# Reading a minibinder's interface with HypC/HupF

The target is the hydrogenase assembly chaperone HypC/HupF from Sulfolobaceae.

Target sequence: MEYDPYDMAFVGKVVKKEGENALVNFGGFKRQVSLSLVDAKEGDWVLVHAGYAIKVLKEDEVEEDLKQKVKSITSDGGGEI

Starting minibinder: NNLSPAEEARAVKALARRIAKRVDTEDLSRATVRGMIALVNRVLRRVRDPELRRLLRAVRFLLRMQL

All structures and outcomes here are computed from predictions of the binding interface, not measured.

## Helices 1 and 3 against the target

The first round puts serine in place of the binder's Ala58, which rests on target Tyr52 from helix 3. At first pass, the mutation seems to help predicted binding greatly. Serine keeps that contact, packs against target His49 and hydrogen-bonds to its backbone and side chain. A small hydroxyl probably anchors the helix without crowding it. This variant becomes the parent sequence, the best design so far, on which further mutations are made.

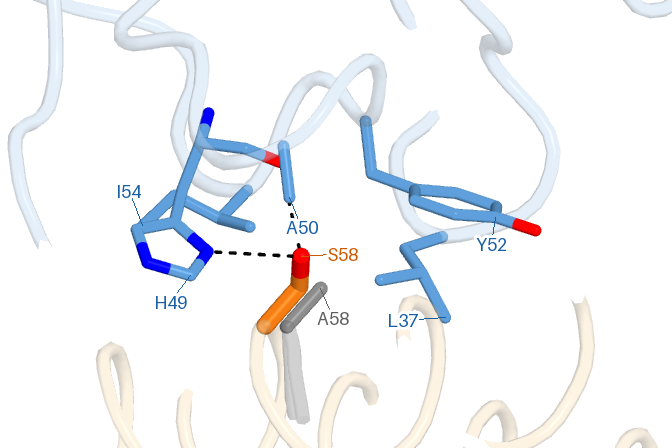
Serine (orange) in place of Ala58 (gray), with target His49 and Tyr52 among the residues in blue. Dashes in these pictures mark polar contacts in a single prediction; the text counts only contacts that most of the models share.

Next comes methionine in place of Arg17, a helix 1 residue that forms a salt bridge with target Glu20 and a hydrogen bond to the backbone of target Ser36. With this mutation, the binder is predicted to underperform the parent sequence. Methionine only grazes target Ser36 and Leu37, and losing both polar links is the likely cost.

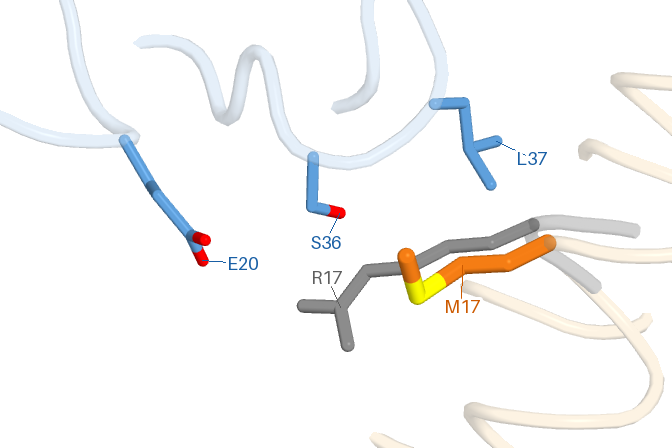
Methionine in place of Arg17, near target Glu20, Ser36 and Leu37.

Now consider glutamine in place of Ser58, the hydrogen-bonding partner of target His49. The model suggests that this leaves affinity far lower than before. No reliable bound arrangement emerges, so we can only infer that glutamine is too long for the site.

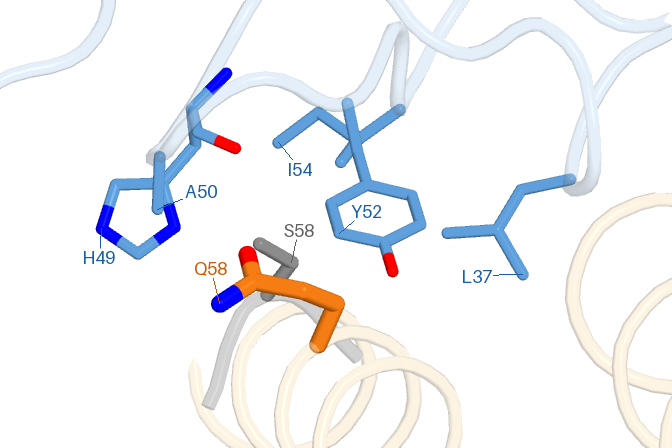
Glutamine in place of Ser58, with target His49, Ala50 and Tyr52.

Two helix 1 mutations come together: serine in place of Ala16, which brushes target Leu37, and arginine in place of Lys21, which has no lasting target contact. Carrying both, the modelled complex appears about as stable as that of the parent sequence. Contacts at both positions stay as they were, and neither mutation is kept.

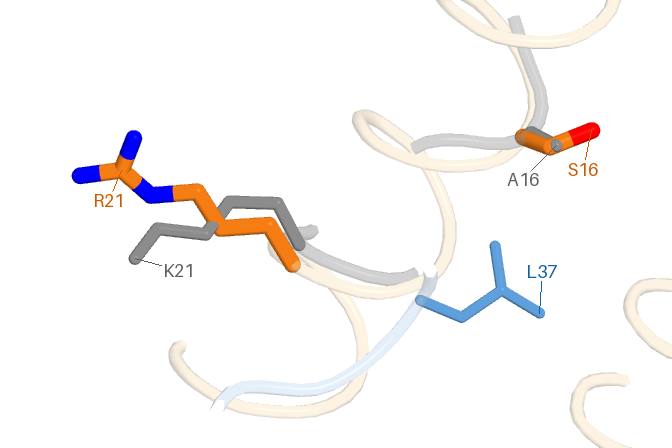
Serine in place of Ala16 and arginine in place of Lys21, with target Leu37.

On helix 3, we examine methionine in place of Arg64, which has no consistent partner on the target. The result for predicted binding is a loss relative to the parent sequence. Methionine skims target Met1 and Glu2, and binder Glu51 gains a hydrogen bond to target Tyr52. These contacts do not explain the loss.

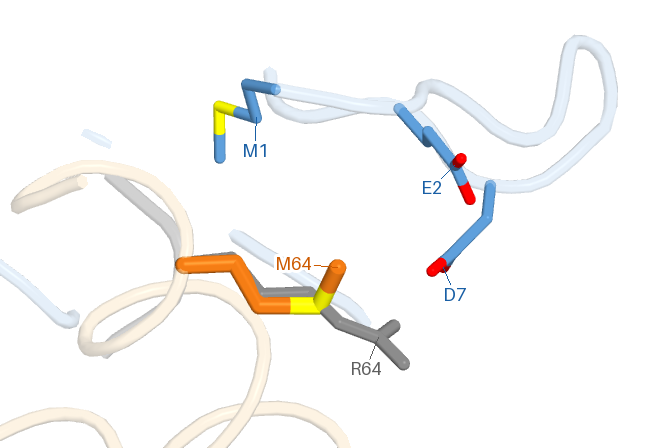
Methionine in place of Arg64, near target Met1, Glu2 and Asp7.

The next round puts asparagine in place of Phe61, whose ring reaches from helix 3 to target Asp7, Ala9, His49 and Ile54. In brief, this seems to hurt predicted binding badly. The model cannot place the binder with confidence. A short amide presumably cannot cover the broad patch that the ring does.

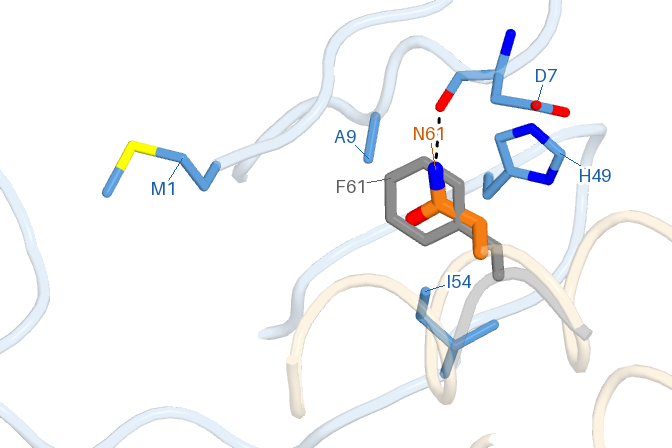
Asparagine in place of Phe61, with target Asp7, Ala9, His49 and Ile54.

## Around target Leu37, His49 and Ile54

Helix 3 now takes methionine in place of both Leu55 and Val59. Both old residues lie against target Leu37, and the leucine also meets target Tyr52. With the pair in place, the binder is predicted to outperform the parent sequence. Binder Met55 keeps the leucine's partners, while Met59 packs against target Ile54.

Contacts change elsewhere too. Binder Lys13 takes over the salt bridge to target Glu20 from binder Arg17 and leans on target Ser36. Binder Ala16 replaces Ala20 in packing against target Leu37, and binder Arg54 leaves target Ala50. The longer, flexible side chains may let the helices settle better, though neither can be credited alone. Both join the parent sequence.

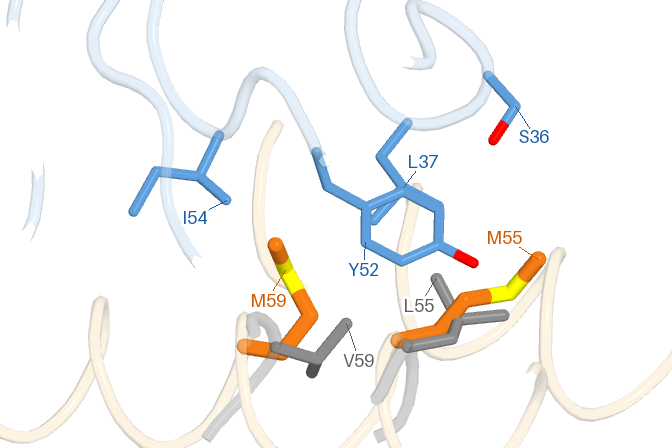
Methionine in place of Leu55 and Val59, facing target Leu37, Tyr52 and Ile54.

Arginine in place of Lys21, still without a steady target partner, is then tried alone. The model suggests that affinity stays about where it was. Arginine keeps the charge and likewise finds no partner, so the parent sequence stands.

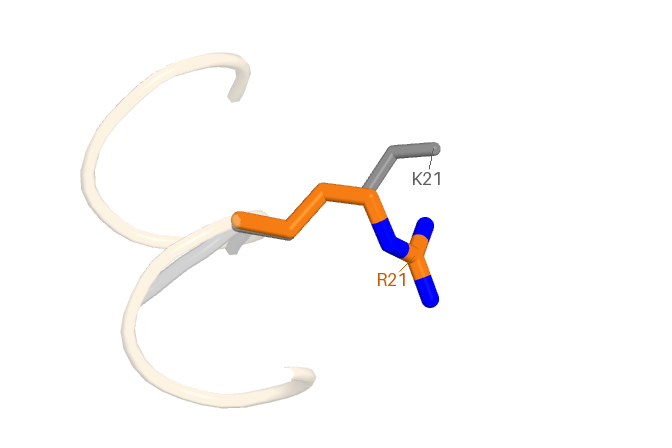
Arginine in place of Lys21, with no target residue close enough to draw.

Next is alanine in place of Ser58, which still hydrogen-bonds to target His49. Carrying alanine, the predicted complex appears less stable than that of the parent sequence. The methyl group makes only glancing contact with target His49, Tyr52 and Ile54. Since just the hydroxyl is removed, its hydrogen bonds probably account for serine's advantage.

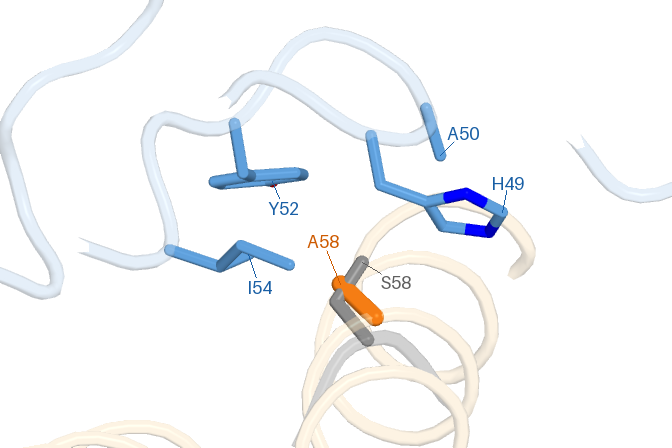
Alanine in place of Ser58, beside target His49, Tyr52 and Ile54.

Another round combines valine in place of Ser58, again opposite target His49, with arginine in place of Asp49, a binder loop residue with no regular target contact. Computed binding shows a loss relative to the parent sequence. The arginine finds no partner, while valine packs against target His49, Tyr52 and Ile54 without hydrogen bonding. Binder Glu51 loses a hydrogen bond to target Tyr52, and binder Phe61 loses contact with target Met8. Nonpolar packing seems a poor substitute for the hydroxyl, although the loop mutation may contribute.

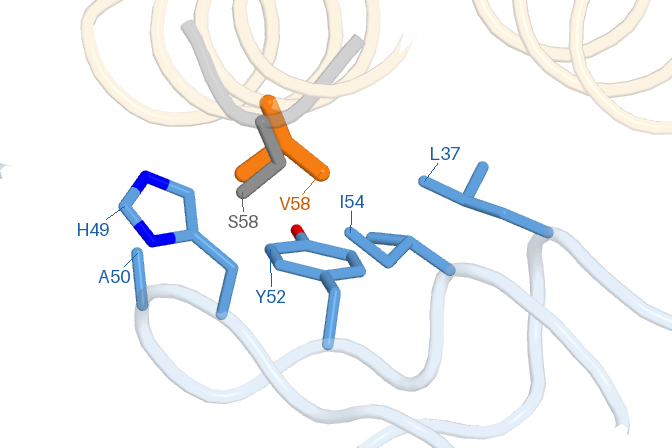
Valine in place of Ser58, beside target His49, Tyr52 and Ile54.

Near the end of helix 3, we try leucine in place of Met65, which sits against target Leu47. On a quick reading of the prediction, this seems neutral for binding. Leucine touches the same partner more lightly, suggesting some tolerance at this edge. The parent sequence keeps methionine.

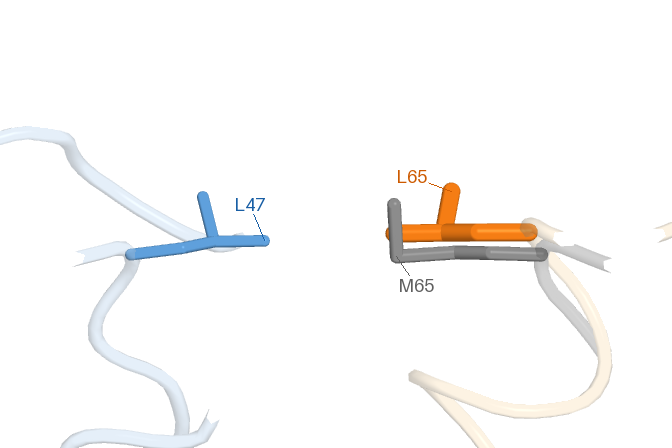
Leucine in place of Met65, next to target Leu47.

## The target's loops

Helix 1 receives leucine in place of Ala20, which now just brushes target Leu37, Val38 and Ile54. With leucine there, the binder is predicted to fall far short of the parent sequence. Leucine packs against target Leu37 and Ile54, but binder Lys13 loses target Glu20 and Ser36, and binder Arg17 loses the salt bridge it makes with target Asp39 in the parent sequence. The added bulk probably wedges the helix away from its polar partners.

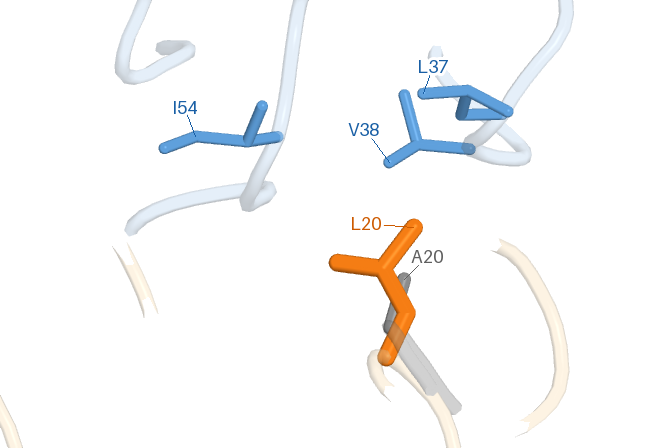
Leucine in place of Ala20, with target Leu37, Val38 and Ile54.

Now take glycine in place of Phe61, which covers target Asp7, Met8, Ala9, His49 and Ile54. The model suggests that affinity ends up far lower than before. As with asparagine, there is no dependable bound structure. Losing the ring's packing is the likely cause, and glycine may also loosen the helix.

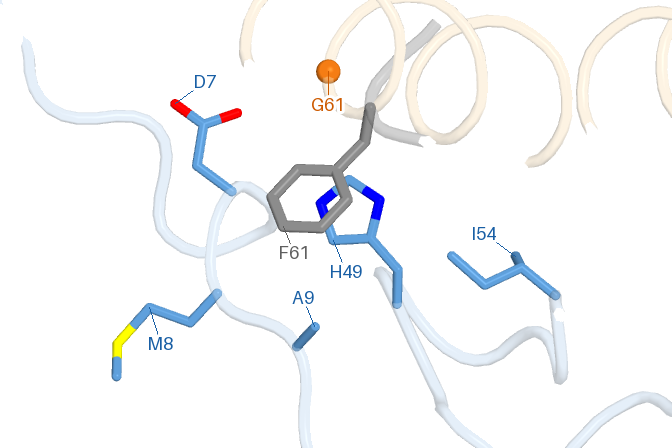
Glycine in place of Phe61, with target Asp7, Met8, Ala9 and His49.

The following round pairs methionine in place of Arg17 with isoleucine in place of Arg64. The first arginine engages the target's Ser36 backbone, Leu37 and Asp39, while the second has no steady partner. Carrying both mutations, the modelled complex appears much less stable than that of the parent sequence. Methionine retains only target Leu37, and isoleucine makes no lasting contact. The missing polar links probably matter, but replacing either arginine alone is unfavorable in earlier rounds, so both may contribute.

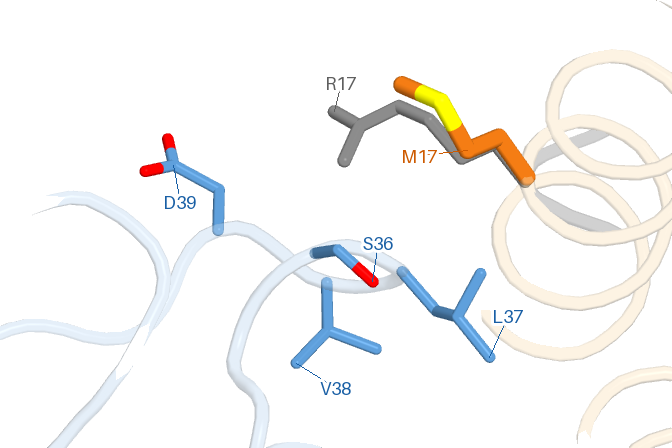
Methionine in place of Arg17, near target Ser36, Leu37 and Asp39.

We next examine threonine in place of Lys13, the partner of target Glu20 and Ser36, together with isoleucine in place of Met55, which contacts target Leu37 and Tyr52. The result is a loss in predicted binding relative to the parent sequence. Isoleucine keeps both partners, whereas threonine only skims target Ser36 and Leu37. Binder Glu51 gains packing with target Tyr52, and binder Phe61 loses target Met8. The broken salt bridge is a plausible cause, though it is not isolated here.

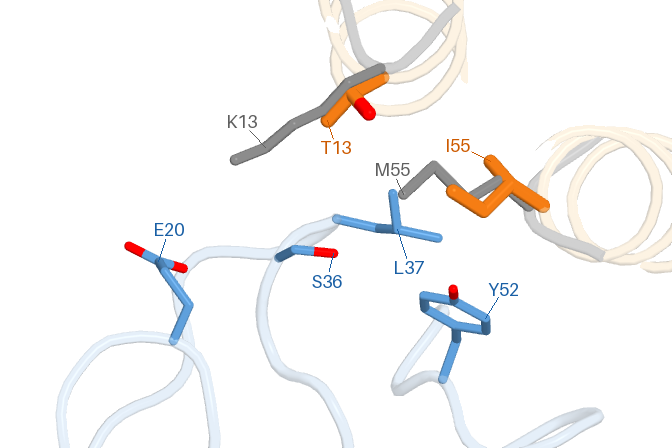
Threonine in place of Lys13 and isoleucine in place of Met55, with target Glu20, Ser36, Leu37 and Tyr52.

Then comes tyrosine in place of Phe61, on the target patch formed by Asp7 through Ala9, His49 and Ile54. In short, predicted binding seems about unchanged. Tyrosine packs against target Asp7, Ala9 and His49 and hydrogen-bonds to the backbone of that alanine, perhaps offsetting the packing it gives up. Phenylalanine stays in the parent sequence.

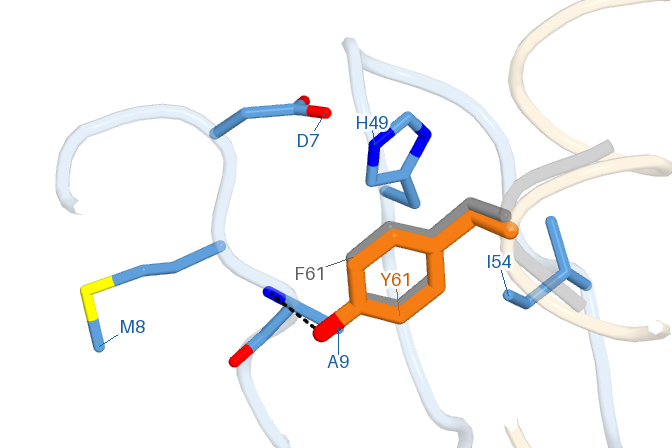
Tyrosine in place of Phe61, with target Asp7, Ala9 and His49.

On helix 1, consider glutamate in place of Lys13, which pairs with target Glu20 and rests on target Ser36. With this mutation, the binder is predicted to underperform the parent sequence by a wide margin. The binder shifts, leaving the new glutamate in faint contact with target Met8. Binder Arg17 loses target Asp39, and binder Phe61 loses target Met8. Repulsion from target Glu20 probably drives the movement.

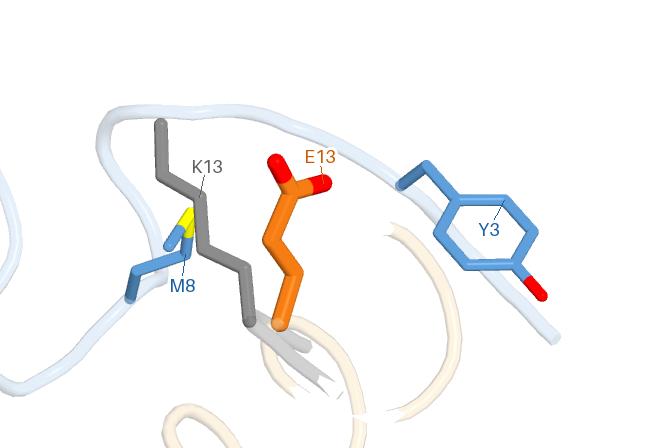
Glutamate in place of Lys13, with the old binder laid onto the new pose, near target Tyr3 and Met8.

## The interface as a whole

The best design carries serine in place of Ala58 and methionine in place of Leu55 and Val59. It is predicted to bind far better than the starting minibinder, and its interface is modelled with confidence.

Final sequence: NNLSPAEEARAVKALARRIAKRVDTEDLSRATVRGMIALVNRVLRRVRDPELRRMLRSMRFLLRMQL

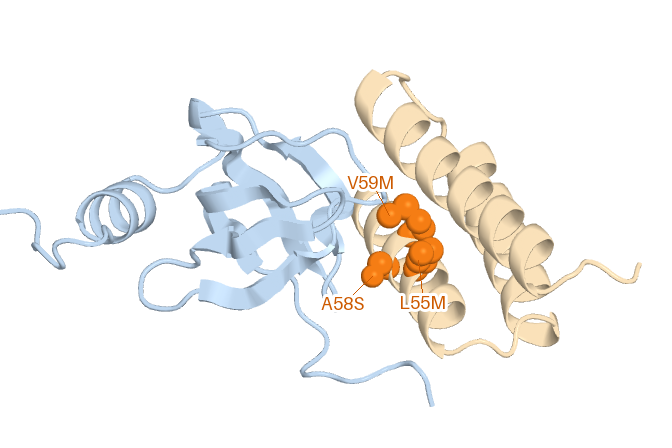
The final complex, with the target pale blue, the binder pale orange and side chains that differ from the start as orange spheres.

On binder helix 3, the predictions favor a small hydroxyl at position 58 to hydrogen-bond with target His49, and an aromatic ring at 61, either phenylalanine or tyrosine. Nonpolar side chains surround these: the methionine pair at 55 and 59 covers target Leu37, Tyr52 and Ile54, binder Leu62 also meets target Ile54, and methionine or leucine at 65 faces target Leu47. Binder Glu51 adds hydrogen bonds to target Tyr52, though neither it nor binder Leu62 is varied here.

On helix 1, the predictions favor long, positive side chains at 13 and 17, opposite target Glu20 and Asp39, and a small residue at 20. They disfavor a negative charge at 13, bulk at 20, alanine or longer side chains at 58, loss of the ring at 61, and nonpolar replacements for binder Arg17 or, for unclear reasons, Arg64.